Mutations in a minibinder against a winged helix-turn-helix regulator

The target is a winged helix-turn-helix transcriptional regulator from Bacillota.

Target sequence: MTEQRAAIRRIMIAVNRIENIYEKISKELGVKANIIRLLYALDDGIPHSQKQICEEWLFPRTTLNTITKECVEKGYITLEQIPGKRREMNICLTEAGRSYARESLDKIYNAEETALEKASPNATMIDELENFCDELKIAFKV

Starting binder: SLTPAQRELRRRLIAAANEIIDALFEIAEIPEDEEGEDEEEIDEMADELFEMLRATTEAIEALDQ

Structure prediction before any mutation:
């Protein structure tokens, strides 16, 4: 195995480790992983369309539809029409949804900030990871 | 708290909201095409569905207060 192949495998294993950690934490918190992921995606103060959420957070459309219905029933989100766009709608947190998101995500946010501080990555790490993602997308022609 | 009749009404309103949400997700999957498609008719249906969802959601909130 070349050094290049070994490095790529280490990246993929690291990504899998992160996903596994979040799965375990969702189970410990007693909140469905998909609900936590949707709340996390919405909890940044910016409007988010269902299309954007599917693409950026890897929601299958049927999964997002199901979770959307559950969150509307619980009063956590509303769907808002986007003027001039029939194929997109914004998913928005209600006041109750923001409160639930803060309660559900507070321990996750604190742990993330602690881990980032202790890992103390080089300032270029995020740019380098994003560049790899961009080049991978180009190489696969996706 | 909700009476039995109010709980049944709430359940029916949730079911209606779910059907509207399904329809909105289905509309989002319709390809946009300027030829052979009634864009205005689909836009009008979407407008109506959003109005129905808003009204349904408001009714649910009123029951929950």

All structures and outcomes described here come from computation, not from experiment.

The first candidate carries A28S and is predicted to bind on a par with the starting design, which remains the incumbent. Ala28, in the binder's first helix, rests against the target's Arg87, whereas serine only grazes Arg87 and Gln50. The binder's Glu39 picks up contacts with the target's Arg86 and Arg87, which may offset the loss.

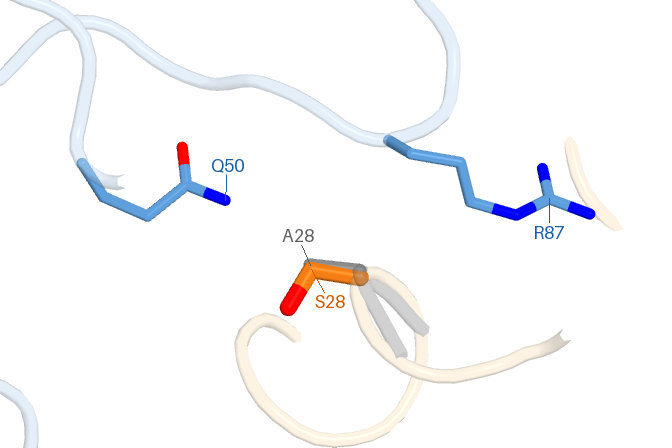
A28S beside the target's Gln50 and Arg87, with the old side chain in gray, the new one in orange and target residues in blue. Only one of the repeated predictions is pictured each time, with dashes for its possible hydrogen bonds; only those that persist from model to model count as bonds in the text.

Introduced into this binder, I21V is a predicted setback. Ile21, in the first helix, lies against the target's Lys69, Val72 and Leu79. Valine, shorter by one carbon, no longer reaches Val72. Although the binder's Asp22 settles against Lys69, the nonpolar patch is less fully covered, which probably accounts for the decline.

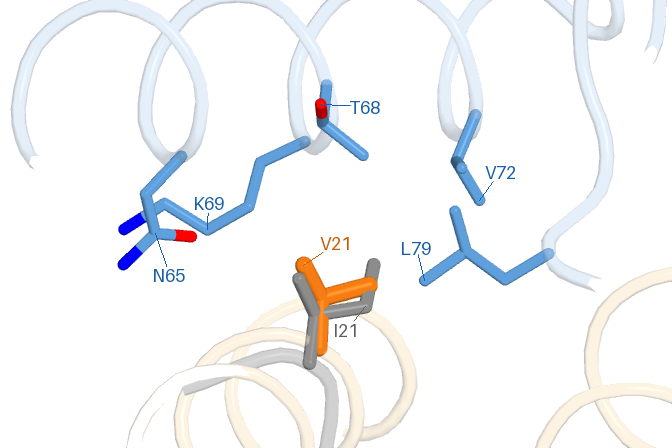
I21V with the target's Asn65, Thr68, Lys69, Val72 and Leu79.

The sequence containing D43W is expected to bind with about the same tightness as the incumbent. Asp43, in the second helix, forms a salt bridge with the target's Arg86. Tryptophan gives up that charge pair and lies against Lys85 and Arg86, so broad surface contact seems a fair exchange for it.

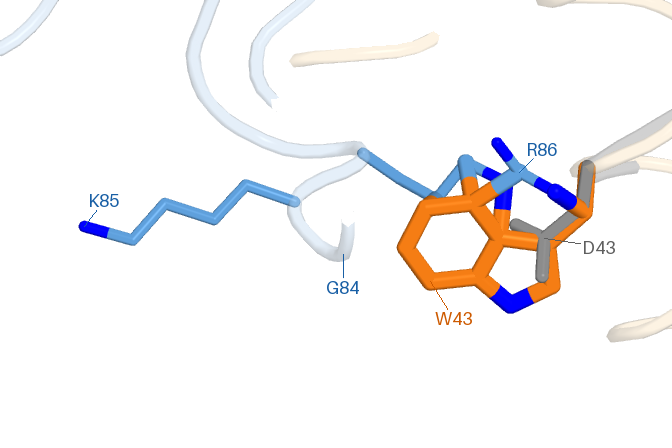
D43W with the target's Gly84, Lys85 and Arg86.

With I14V, the binder is predicted to be tighter, and this candidate becomes the incumbent. Isoleucine and valine at this first-helix position both lean on the target's Glu73. The difference appears one turn away, where the binder's Arg10, already hydrogen-bonded to the Glu73 backbone, adds a salt bridge to its side chain. The smaller valine may leave room for the charges to meet.

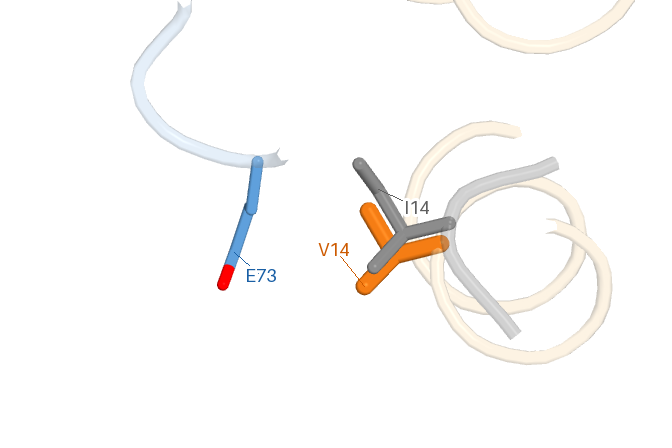
I14V beside the target's Glu73.

The mutation E44G is a neutral change for predicted binding and is not retained. Neither glutamate nor glycine at this second-helix position keeps a lasting contact with the target. Glycine generally destabilizes helices, but no such cost is evident in this outcome.

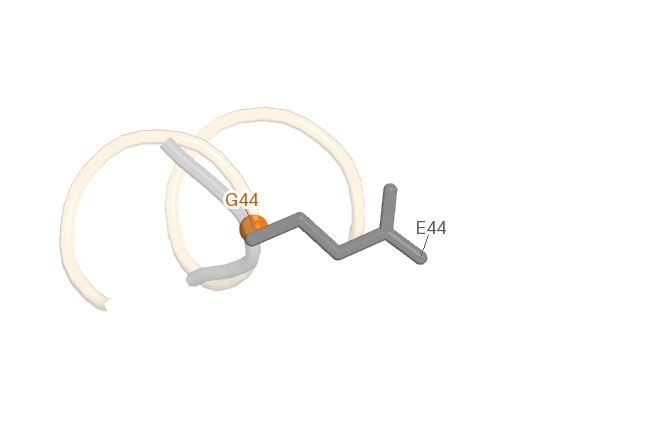
E44G, with no target residue near enough to be drawn.

The candidate containing A28D is computed to bind more loosely than the incumbent. In this design Ala28 only brushes the target's Gln50 and Arg87. Aspartate makes a hydrogen bond to Gln50 and a salt bridge with Arg61, and the backbone of the binder's Phe25 also bonds to Arg61. These gains do not explain the result. Since neutral serine is tolerated, the cost may lie in stripping water from a charged group.

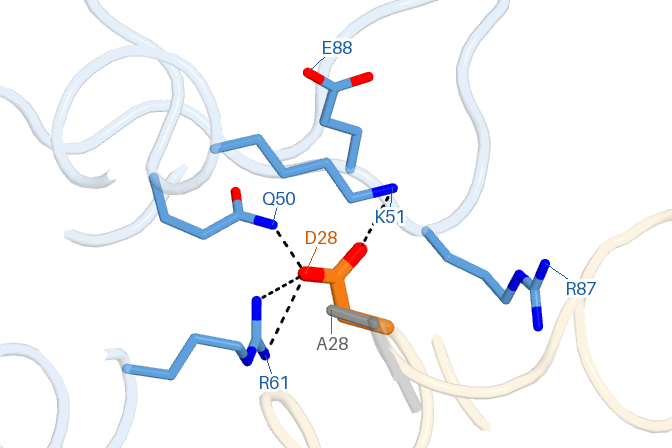
A28D with the target's Gln50, Lys51, Arg61, Arg87 and Glu88.

For F25Q, the prediction is a looser binder than the incumbent. Phe25 projects from the first helix onto the target's Leu64, Asn65, Thr68 and Met89. Glutamine keeps only Asn65 from this group and adds a hydrogen bond to Gln50. Elsewhere, the binder's Ala46 meets Arg87, while its Phe50 loses Leu79. A polar amide is apparently a poor substitute for a ring on this largely nonpolar surface.

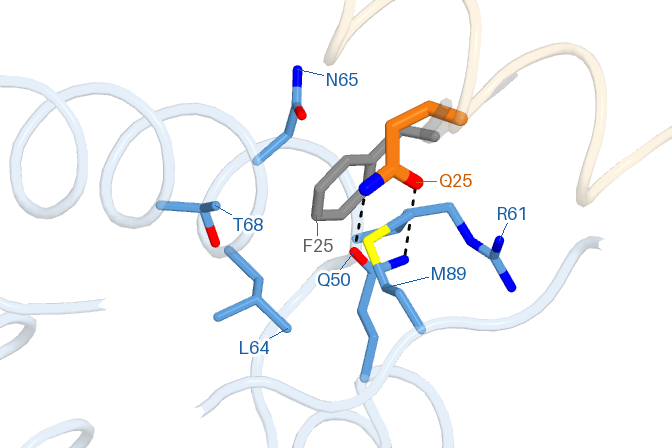
F25Q with the target's Gln50, Arg61, Leu64, Asn65, Thr68 and Met89.

Introducing D47N makes little difference to predicted binding, and the incumbent stands. Aspartate and asparagine at this second-helix position both hydrogen-bond to the target's Gln81, a neutral partner that does not require a charge. The binder's Glu35 also gains a salt bridge with Arg87, without evident benefit.

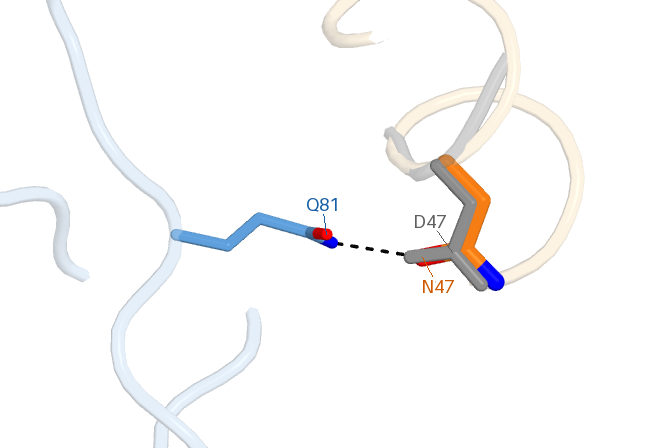
D47N beside the target's Gln81.

The sequence containing E39D is modelled as binding with essentially unchanged tightness, and it is set aside. Glu39, in the second helix, forms salt bridges with the target's Arg86 and Arg87, while the shorter aspartate reaches only Arg87. The link to Arg86 seems dispensable, perhaps because exposed charge pairs compete with water.

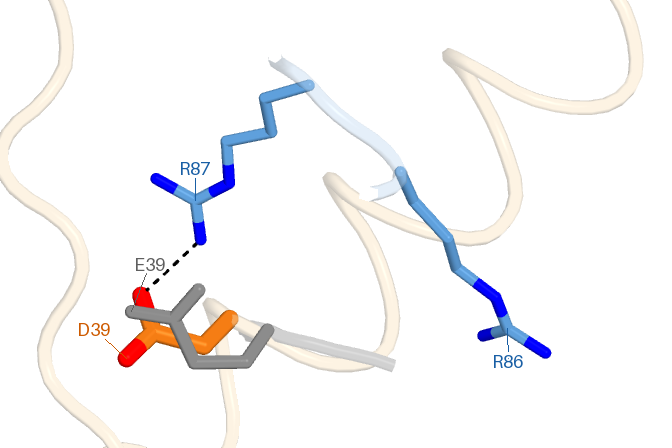
E39D with the target's Arg86 and Arg87.

With R10E, the binder is expected to be looser than the incumbent. Arg10, in the first helix, holds the target's Glu73 through both a backbone hydrogen bond and a salt bridge. Glutamate makes neither and has no persistent partner. The reversal also brings like charges near each other, which plausibly adds to the cost.

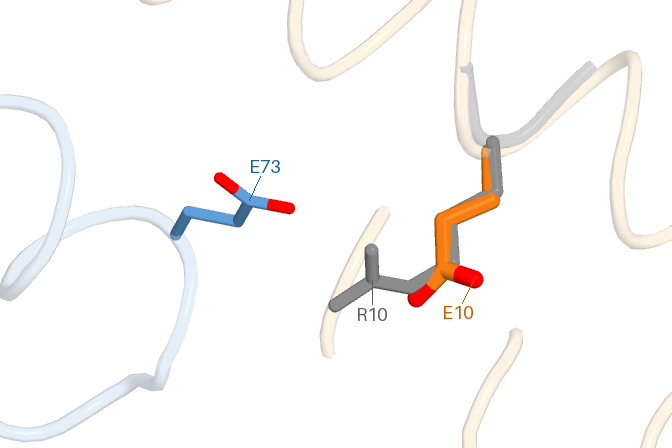
R10E beside the target's Glu73.

In this binder, V14K is a setback for predicted binding. Lysine touches the target's Glu73, as valine does, but forms no salt bridge despite its complementary charge. The contacts alone give no clear reason for the decline. As valine also outperforms isoleucine, the position appears to suit a compact side chain.

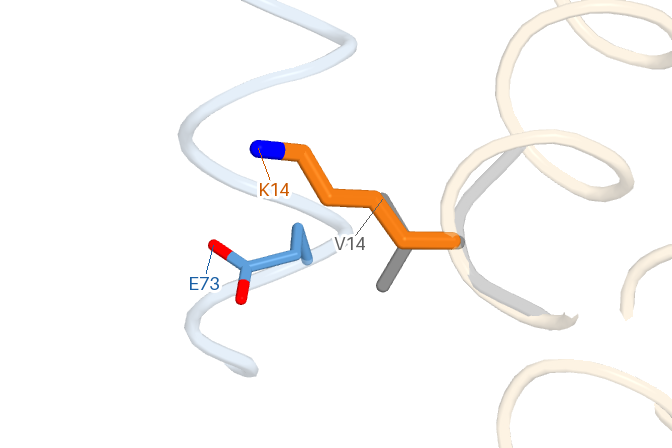
V14K beside the target's Glu73.

The candidate containing E35L is predicted to bind more tightly and takes over as the incumbent. Glu35, in the loop between the binder's helices, has no stable partner, whereas leucine lies against the target's Arg87. Arginine has a hydrocarbon stem and a flat head, both of which can accommodate a nonpolar neighbor.

The surrounding contacts shift as well. The binder's Asp43 and Ala46 close on Arg87, and its Phe25 reaches Gln50. In exchange, its Leu24 leaves Met89, Phe50 leaves Glu80, and the Ile30 backbone loses a hydrogen bond to Arg87. The gain probably reflects this whole rearrangement along with the leucine's own contact.

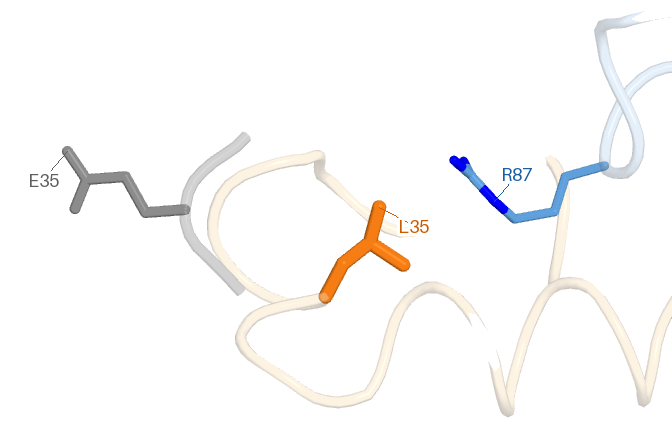
E35L beside the target's Arg87, with the old binder laid onto the new pose.

For E44A, the computed result is looser binding than the incumbent's. Glu44 now sits just within reach of the target's Arg86, and alanine makes no sustained contact. So faint an interaction hardly explains the result, especially as glycine is tolerated here in the earlier design. The negative charge may matter more in the rearranged interface.

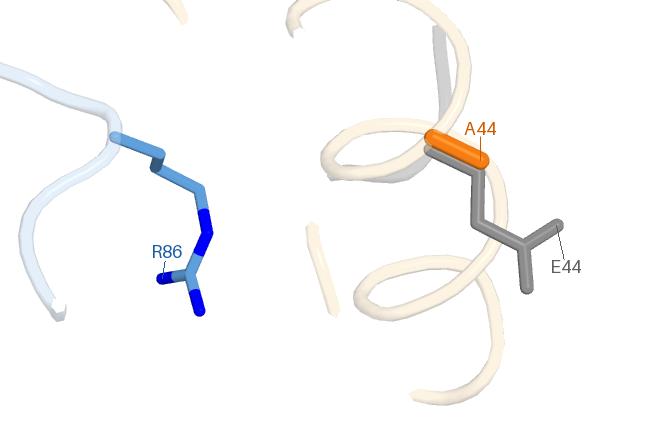
E44A near the target's Arg86.

Introduced into the second helix, A55E is neutral for predicted binding and is not carried forward. Neither alanine nor glutamate engages the target, so the added charge presumably stays in solvent.

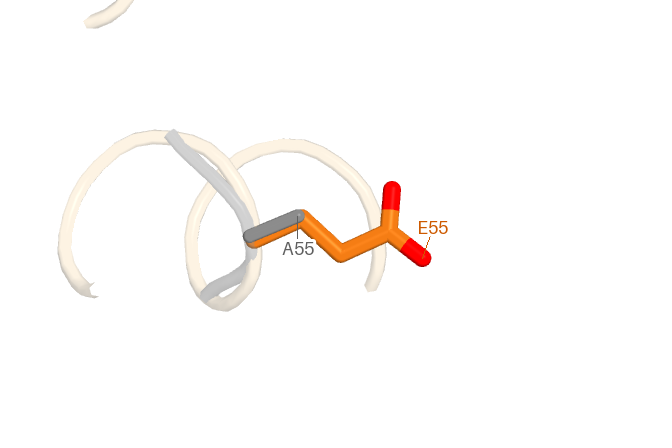
A55E, with no target residue within drawing range.

The sequence containing I27L is expected to bind about as tightly as the incumbent, which stays. Ile27, in the first helix, now rests on the target's Arg87. Leucine makes only glancing contact, and the binder's Asp43 also loses its close fit against Arg87. The exact shape of this nonpolar side chain seems to matter little.

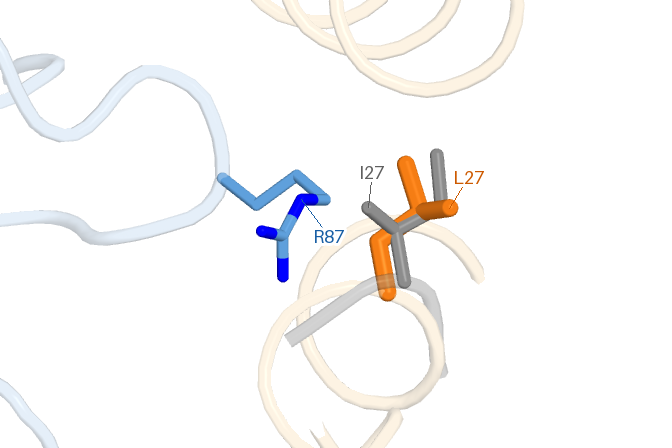
I27L beside the target's Arg87.

With I21E, the binder is predicted to be far looser than the incumbent. Like isoleucine, glutamate touches the target's Lys69 and Leu79, but it loses Val72. It gains contact with Thr68 and hydrogen bonds to that residue and the Lys69 backbone, while the binder's Phe50 regains Glu80. These additions evidently cannot pay for a carboxylate on a nonpolar patch. Both replacements of Ile21 lose Val72, and the charged one suffers more.

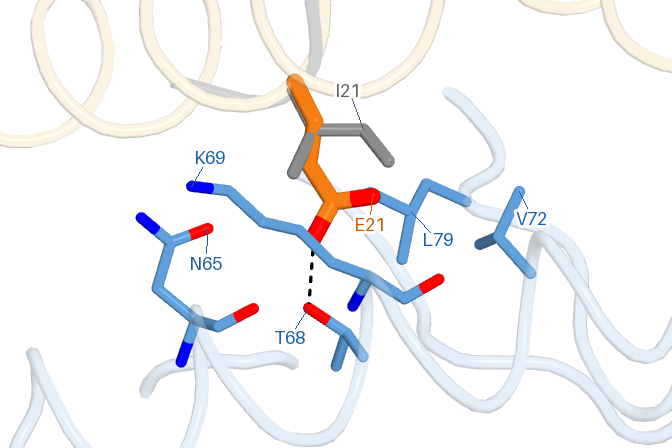
I21E with the target's Asn65, Thr68, Lys69, Val72 and Leu79.

The mutation E40Q is a predicted setback for binding. In the incumbent, Glu40 of the second helix forms a salt bridge with the target's Arg86, while neutral glutamine finds no lasting partner. The binder's Leu24 returns to Met89, but Phe25 loses Gln50, and Asp43 and Ala46 lose their close fit against Arg87. The charge may therefore help to hold the arrangement that accompanies Leu35.

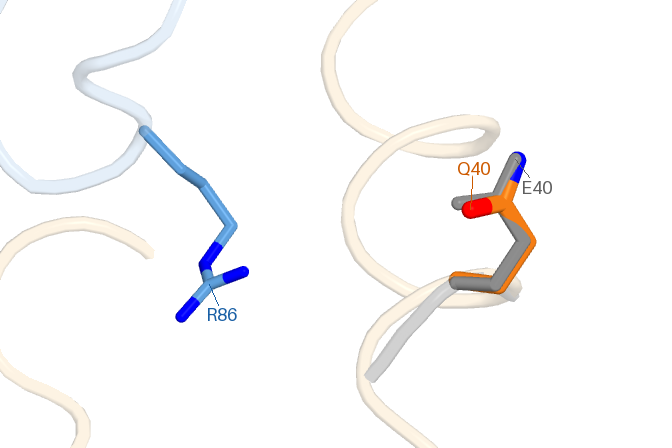
E40Q near the target's Arg86.

The best design overall carries I14V and E35L. It is predicted to bind more tightly than the starting design, and its interface is modelled with confidence.

Final binder: SLTPAQRELRRRLVAAANEIIDALFEIAEIPEDELGEDEEEIDEMADELFEMLRATTEAIEALDQ

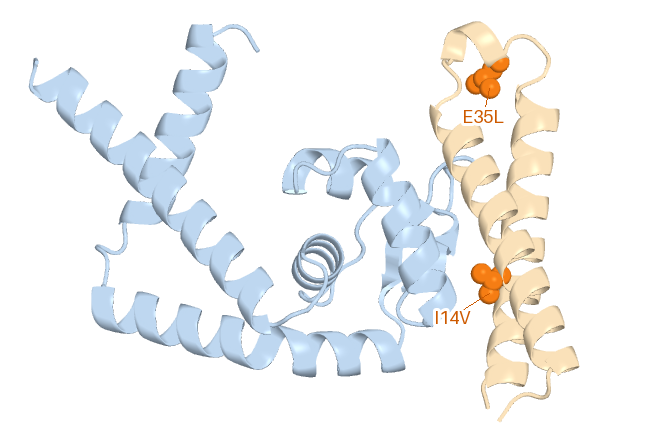
The whole final complex, with the target in pale blue, the binder in pale orange and the side chains that differ from the start as orange spheres.

Against this target, the predictions favor a nonpolar center with suitable charges at its edges. The binder's position 21 is best served by isoleucine, which reaches the target's Val72 as well as Lys69 and Leu79, and position 25 by phenylalanine, which covers Leu64, Thr68 and Met89. The binder's Phe50 and Leu53 also contact Leu79, though neither is varied here. At the target's Glu73, the favored pairing is arginine at binder position 10 with a compact valine at 14.

At the target's basic loop, the predictions favor leucine at binder position 35 against Arg87 and, in that setting, glutamates at 40 and 44 near Arg86. Positions 27, 39, 43, 47 and 55 tolerate the replacements tried, and position 28 accepts alanine or serine. The changes to avoid are shortening or charging position 21, placing a polar amide at 25, an acid at 10 or 28 or a lysine at 14, and removing the charge at 40 or 44 once Leu35 is present. New hydrogen bonds at the center are not predicted to make up for lost nonpolar contact.